# Redesigning a minibinder against UPF0125 protein KSP9073_03328

The target was UPF0125 protein KSP9073_03328, from Gammaproteobacteria.

Target sequence: MQREAEGITCEVAWATPASQYLEVITVPSGTTVLGALEASGLCSKVNELCSVPMETLTLGIFGEHVKSPSDQVVRQGERIEVYRPLQVDPKQARRARARRKV

Starting binder sequence: SEARLQRIYELAEEIGEAESEEERKRIEEEILELVPPKYREELRRRLNRALEQAKKEFPWGETVQYIANTIFTFVVAMAAQ

The predicted pose of the binder on its target:
């Protein structure tokens, strides 16, 4: 059996309160995190991501940041978590919340 | 439900902004109360990991979004199982 053709199963997820997607895919062993994200088609399905370059996204696996999605190989049973693009000045968000609370 | 998901998301943002360990623990317990008991230990482990990673990788404004996304994605994925 040509073992390199046997795939691994992983998940690719996007979740906000209004928009949730979870894709279960099978990809060749040795597929990178970025490659699995591409293969899932998730970024084409999520309106918030369709104009964002994949290599600029913040990705995680079970809460651990993936620093180099093009170099890190995804493993059997892992979930690639696609995080919202950073779009709010956190200092501004913190001040706004504090003011609303008072 | 959507209301529960919204509350969990809000708590995840709050825990990312917590300024004391006491505040963090309180918010953690509120999140755990909204999650089925069988997932609480794993959620606690992942929350602690996300907090540590956020401090190392995103020392400021990106921390809140990173933590919120991590926790919320985990919760949604649990519900899909």
């Amino acid at each position: 059996m040509q073992r390199e053709a046997e795939g691994i199963t992983c998940e690719v997820a996007w979740a906000t309160p209004a928009s949730q997607y979870l894709e279960v895919i099978t990809v060749p062993s040795g597929t990178t995190v970025l490659g699995a994200l591409e293969a899932s088609g998730l970024c084409s399905k999520v309106n918030e991501l369709c104009s964002v370059p994949m290599e600029t996204l913040t990705l995680g696996i079970f809460g651990e940041h993936v620093k180099s999605p093009s170099d890190q190989v995804v493993r059997q049973g892992e979930r690639i978590e696609v995080y919202r693009p950073l779009q709010v000045d956190p200092k501004q968000a913190r001040r706004a919340r504090a003011r609303r609370k008072v | 439900s959507e209301a529960r998901l919204q509350r969990i998301y809000e708590l995840a943002e709050e825990i990312g902004e917590a300024e004391s360990e006491e505040e963090r623990k309180r918010i953690e317990e509120e999140i755990l109360e909204l999650v089925p008991p069988k997932y609480r230990e794993e959620l606690r482990r992942r929350l602690n990991r996300a907090l540590e990673q956020a401090k190392k990788e995103f020392p400021w404004g990106e921390t809140v979004q990173y933590i919120a996304n991590t926790i919320f994605t985990f919760v949604v994925a649990m519900a899909a199982q």

Every structure here was modeled, and every binding outcome was predicted from those models rather than measured.

## E62Q and T70E

We begin in binder helix 4, where E62Q and T70E were expected to enhance affinity greatly and gave us the working design. The starting binder could not be placed reliably on the target. Now its Gln62 rested against target Leu86, and its Glu70 against target Gly63. One negative charge had gone and another had appeared, so neither replacement could take the credit alone.

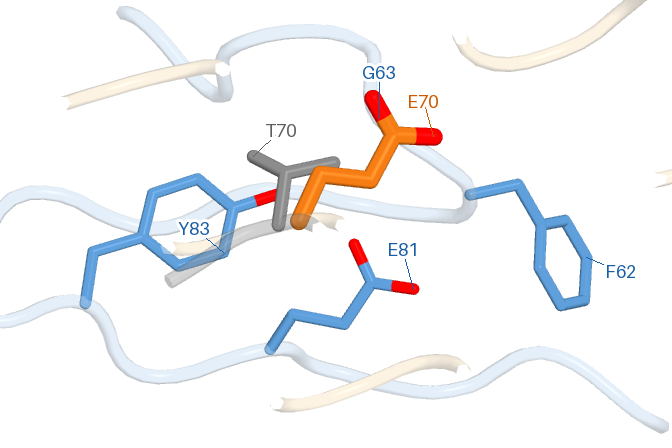
T70E near target Gly63, Glu81 and Tyr83, with the old side chain gray, the new one orange and target residues blue. The close-ups each come from a single predicted structure, whose polar contacts are dashed; the text counts only contacts that most of the models share.

## R46K and T73L

Pairing R46K in helix 3 with T73L in helix 4 was far inferior by the score, and the working design stood. Binder Arg46 had touched target Phe62, despite the nearby positive charge of target Arg79. Binder Thr73 had nestled among target Ala13, Glu81 and Tyr83. The variant had no dependable placement, perhaps because the larger leucine crowded those strands.

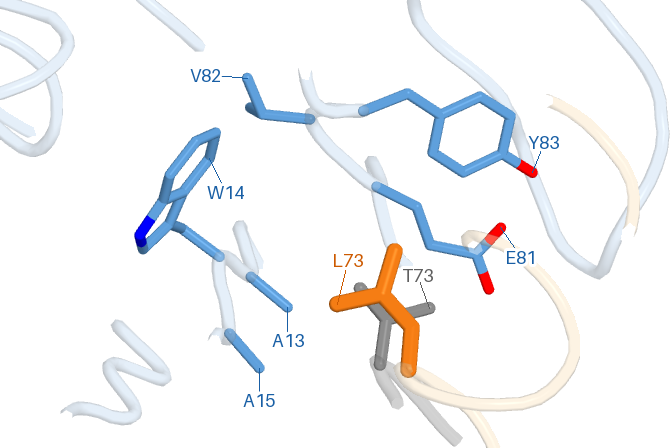
T73L beside target Ala13, Glu81 and Tyr83.

## E17R, E57A and E70Q

Next came E17R, E57A and E70Q, in helices 1, 3 and 4, which were expected to hurt badly. Binder position 17 traded a salt bridge with target Arg97 for one with target Asp89, while binder Gln70 hydrogen-bonded to the target's Gly63 backbone. But alanine at 57 gave up a hydrogen bond to target His65 and a salt bridge to target Lys67. Those losses may have outweighed the new contacts.

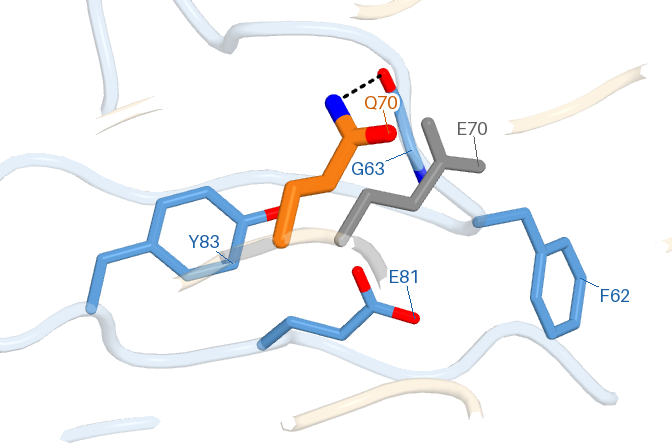
E70Q with target Phe62, Gly63, Glu81 and Tyr83.

## E17T and Q53W

E17T in helix 1 and Q53W in helix 3 were expected to reduce affinity sharply. Threonine kept neither of the glutamate's contacts, with target Arg94 and Arg97. Tryptophan lay against target His65, whereas glutamine had met target Glu64. The binder also lost Arg49's salt bridge and Glu57's hydrogen bond to that target loop, suggesting that the bulky ring disturbed its polar neighbors.

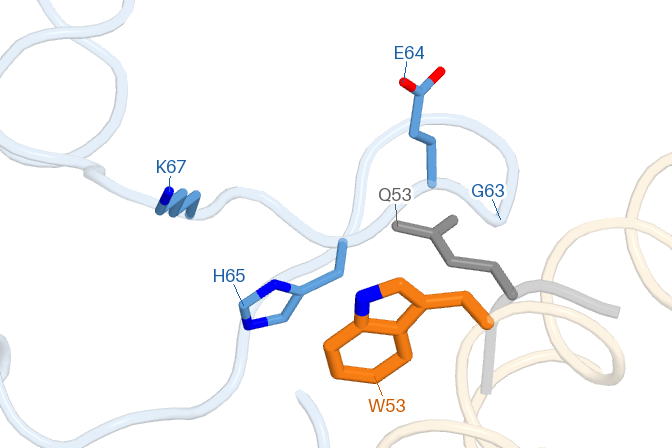
Q53W alongside target Glu64, His65 and Lys67.

## A50S, Q53R and N69M

The variant with A50S and Q53R in helix 3 and N69M in helix 4 was inferior by the score. Serine gained a hydrogen bond to the target's Gly63 backbone, and arginine a salt bridge to target Glu64. However, methionine lacked the amide that had bonded to the target's Arg84 backbone, and binder Glu57 lost its bridge to target Lys67. The new polar contacts apparently did not repay the old.

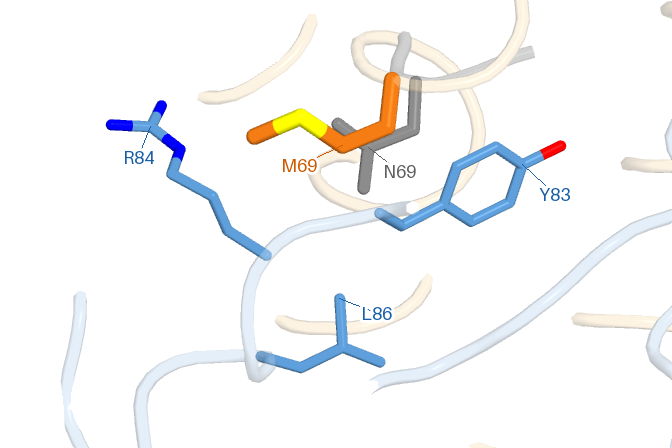
N69M next to target Tyr83, Arg84 and Leu86.

## F58Y and F74Y

What about F58Y, in a binder loop, with F74Y in helix 4? They were expected to hurt severely. Binder Phe58 had leaned on target Leu86, while binder Phe74 only grazed target Arg79. With a hydroxyl added to each ring, the binder had no convincing position. Burying a polar group can be costly, but the contacts did not show which site was responsible.

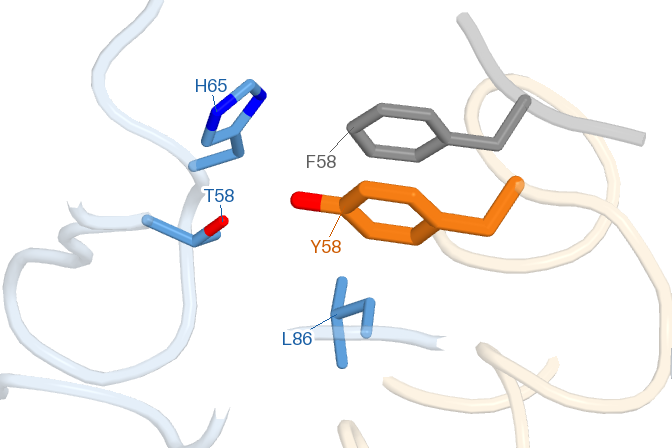
F58Y among target Thr58, His65 and Leu86.

## E13Q and E70A

A drop in affinity was expected from E13Q in helix 1 with E70A in helix 4. Binder Glu13 had touched target Pro17 and formed a salt bridge with target Arg84, whereas neutral glutamine held no lasting contact. Alanine at 70 merely brushed target Gly63 and Tyr83. The missing charge pair, the looser packing or both could have mattered.

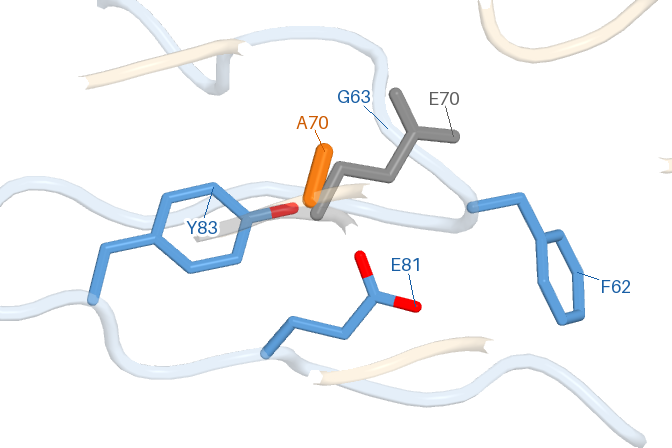
E70A near target Gly63, Glu81 and Tyr83.

## E13I and E19Q

E13I in helix 1, joined by E19Q in the following loop, was greatly inferior by the score. No reliable complex emerged. Binder Glu19 had had no regular partner on the target, so suspicion fell on position 13, where isoleucine could not pair with the charge of target Arg84.

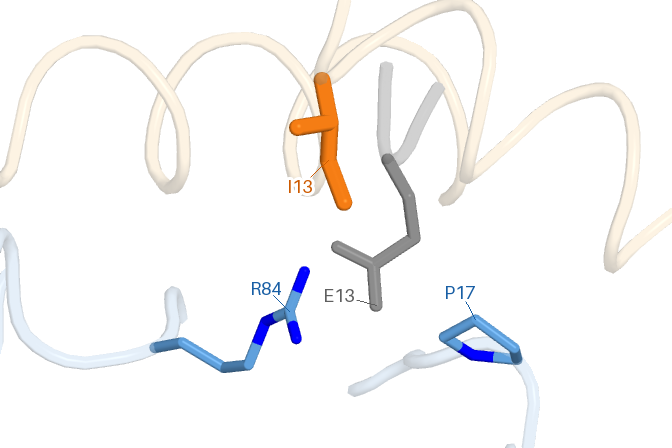
E13I, laid onto the earlier design's pose, with target Pro17 and Arg84.

## F72M and V76A

Two helix 4 replacements, F72M and V76A, were expected to help and joined the working design. Methionine kept the phenylalanine's contacts with target Ala15, Thr16 and Pro17 and also reached target Arg84. Alanine let go of target Ala15 but stayed against target Gln20, and binder Thr73 gained contact with target Trp14. Less bulk may have let the helix settle more comfortably on the strand.

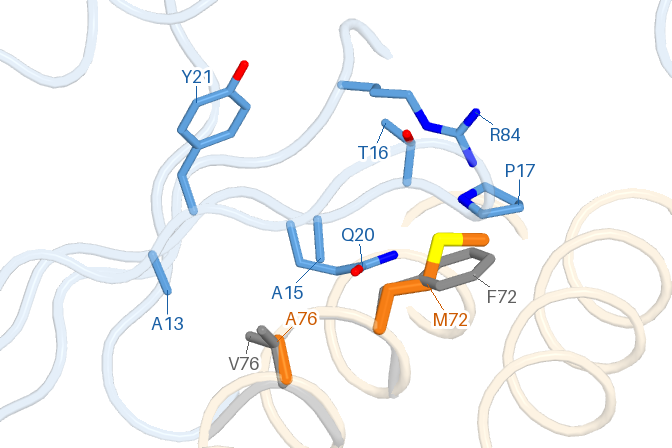
F72M and V76A with target Ala15, Thr16, Pro17, Gln20 and Arg84.

## Y66F, E70V and M72S

Staying in helix 4, Y66F, E70V and M72S were superior by the score, and all were carried forward. Phenylalanine gave up the tyrosine's hydrogen bonds to the target backbone at Gly63 and His65, but kept its packing and added target Leu86. Serine at 72 touched only target Ala15.

Valine remained against target Gly63, without the hydrogen bonds that binder Glu70 had by then made to that residue and to target Tyr83. It also removed a negative charge close to target Glu81. Relief of that repulsion plausibly contributed, though glutamine and alanine had removed the same charge in unsuccessful combinations.

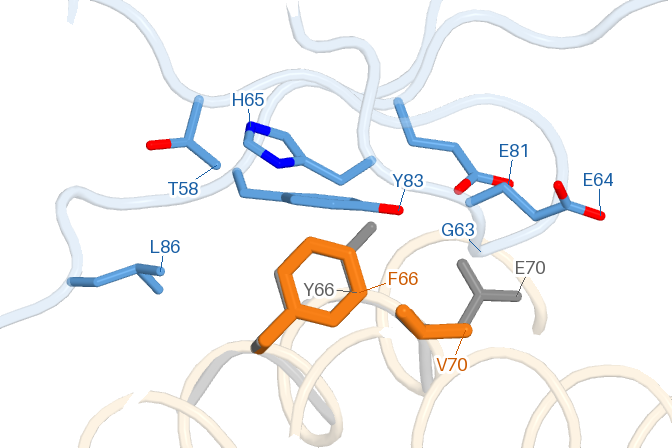
Y66F and E70V amid target Gly63, His65, Glu81, Tyr83 and Leu86.

## E19Y, R49E and F66I

The loop replacement E19Y, with R49E in helix 3 and F66I in helix 4, was expected to reduce affinity. Reversing the charge at 49 removed the salt bridge to target Glu64. Isoleucine still met target Tyr83 and Leu86, but lacked the ring's reach to target Thr58, Gly63 and His65. In return, the tyrosine only skimmed target Lys91 and Arg94.

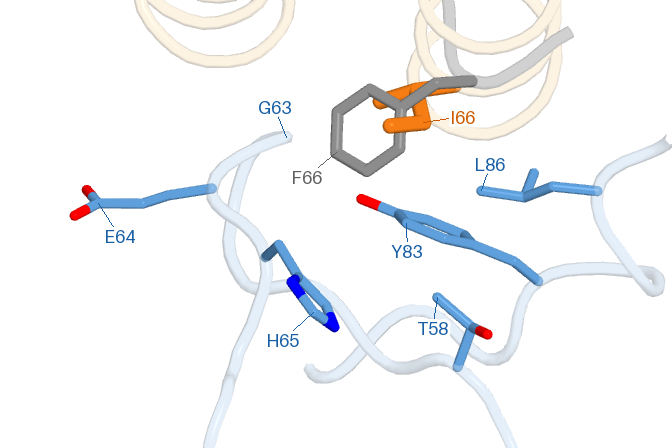
F66I with target Thr58, Gly63, His65, Tyr83 and Leu86.

## E17Q and F74I

With E17Q in helix 1 and F74I in helix 4, the variant was far inferior by the score. Binder Glu17 no longer had a persistent target contact, nor did glutamine find one. Position 74 exchanged a glancing touch on target Arg79 for one on target Glu81. These direct contacts did not explain the result. The effect may have been indirect, since binder Gln6, Phe66 and Thr73 lost interactions with target Pro17, Leu86 and Ala13, respectively.

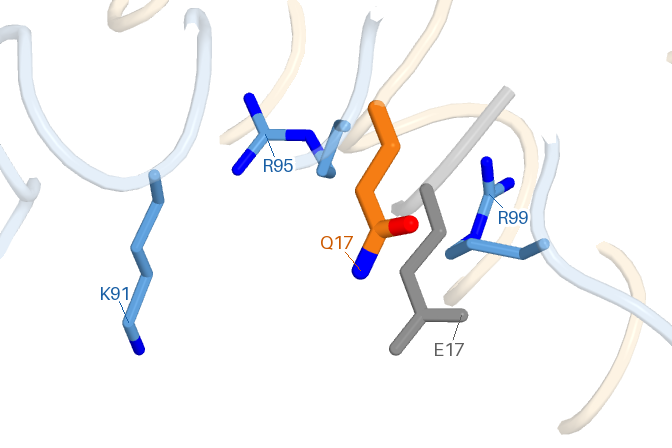
E17Q shown with target Lys91, Arg95 and Arg99.

## E19M, A50Y and Q62D

E19M in the loop, A50Y in helix 3 and Q62D in helix 4 were expected to hurt greatly. The modeled binder no longer had a clear seat. Its Ala50 had sat against target Gly63, where there may have been no room for tyrosine. Its Gln62 had hydrogen-bonded to the target's Leu86 backbone, which the shorter, charged aspartate might not manage.

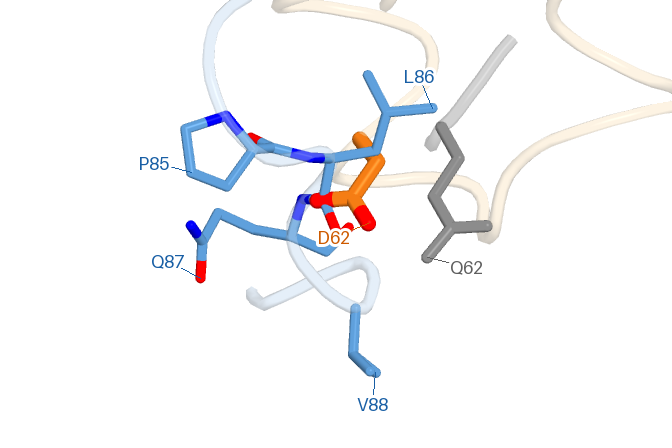
Q62D, overlaid on the earlier design's pose, beside target Pro85, Leu86 and Gln87.

## E13Y and Q62V

Together, E13Y in helix 1 and Q62V in helix 4 were inferior by the score. Tyrosine spread across target Pro17, Arg84 and Arg97, but without the salt bridge to Arg84. Valine touched target Leu86 without the backbone hydrogen bond, and binder Phe66 lost contact with that leucine. Packing alone seemed a poor substitute for the polar interactions.

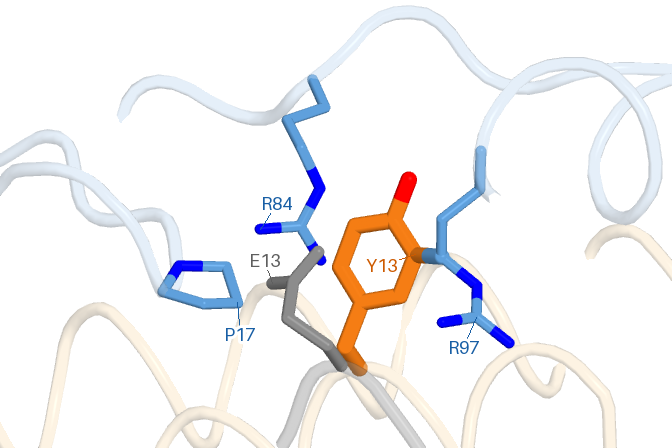
E13Y alongside target Pro17, Arg84 and Arg97.

## R49M and A77P

For R49M in helix 3 and A77P in helix 4, the expectation was a large reduction in affinity. The complex could not be modeled with confidence. Methionine had no charge to offer target Glu64. Proline, which lacks the backbone hydrogen used in helical bonding, may have distorted the helix where binder Ala77 had met target Arg79.

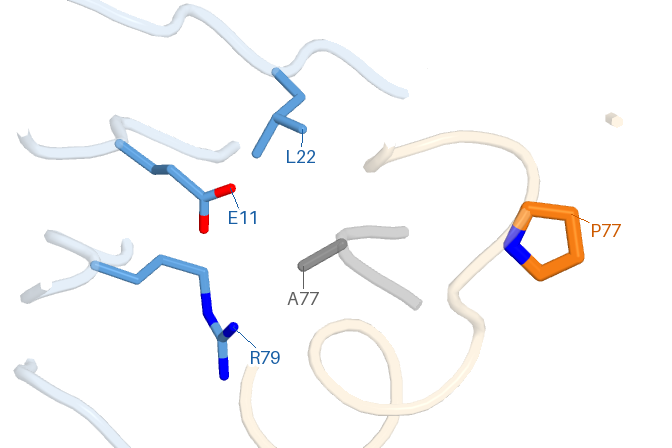
A77P, placed on the earlier design's pose, with target Glu11, Leu22 and Arg79.

## Y9H, R49K and Q53L

Y9H in helix 1, with R49K and Q53L in helix 3, was about level by the score and was not adopted. Histidine still lay against target Pro17 and Gln20, and lysine preserved the salt bridge to target Glu64. Leucine also touched that glutamate, but dropped a hydrogen bond to the target's His65 backbone, while binder Glu57 parted from target Lys67. In this combination, those losses appeared tolerable.

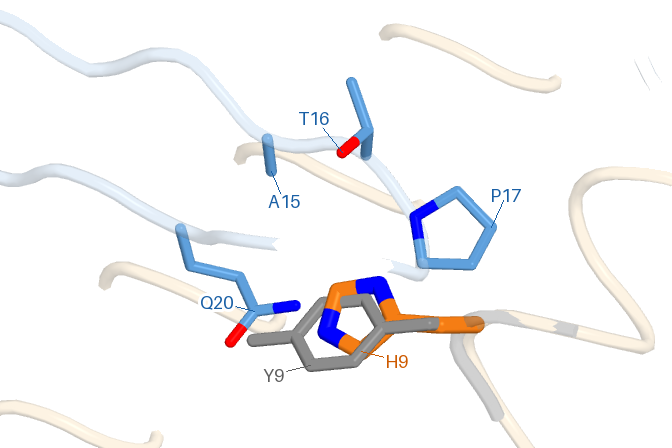
Y9H near target Ala15, Thr16, Pro17 and Gln20.

## R49Y, F66G and A77V

R49Y in helix 3, plus F66G and A77V in helix 4, was expected to reduce affinity steeply. No trustworthy binding arrangement remained. Tyrosine removed the charge facing target Glu64, and valine added bulk where alanine had met target Arg79. Glycine erased the ring that had spanned target Thr58, Gly63, His65, Tyr83 and Leu86, and may also have loosened the helix.

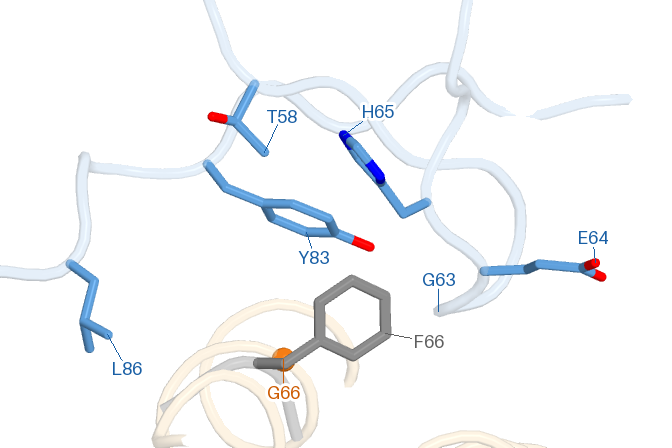
F66G among target Thr58, Gly63, His65, Tyr83 and Leu86.

## The resulting design and what the target wanted

The best design carried E62Q, Y66F, T70V, F72S and V76A relative to the start. It was far superior to that starting point by the score, and its interface was predicted with confidence.

Final binder sequence: SEARLQRIYELAEEIGEAESEEERKRIEEEILELVPPKYREELRRRLNRALEQAKKEFPWGQTVQFIANVISTFVAAMAAQ

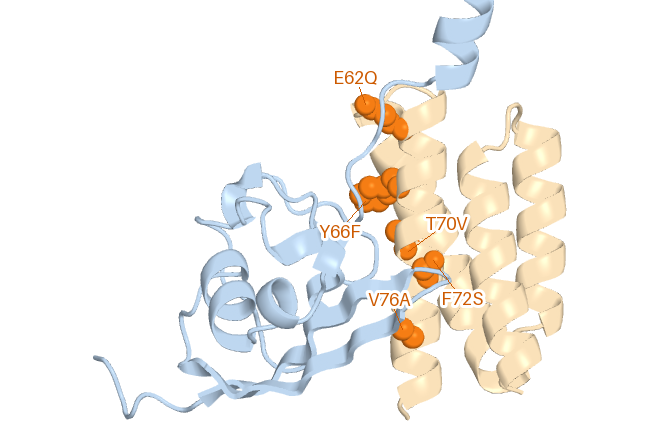
The whole final complex, with the target pale blue, the binder pale orange and side chains that differ from the start as orange spheres.

So what can we take away? Replacements always came in groups, so preferences at single positions remain inferences. The predictions favored a binder whose helix 4 laid an aromatic ring, Phe66, across target His65, Tyr83 and Leu86. Nearby, the binder amides Gln62, Gln65 and Asn69 bonded to the target backbone at Leu86, Gln87 and Arg84, respectively. Farther along, the favored side chains were compact and uncharged: binder Val70 against target Gly63, and binder Ser72, Thr73, Ala76 and Ala77 against the target's strands.

Around that helix, the predictions favored an acid at binder position 13 for target Arg84, and a base at 49 for target Glu64, with lysine apparently tolerated in place of arginine. Binder position 9 offered a ring to target Pro17, position 50 stayed small against target Gly63, and binder Glu57 and Phe58 met target His65.

The predictions went against combinations that broke the charge pairs at binder positions 13 and 49, removed the ring at 66 or the amides at 62 and 69, enlarged 50, 73 or 77, or put proline into helix 4. They also argued for caution at binder Glu17 and Phe74: every variant that changed either fared far worse, although neither had a firm target contact in the final model.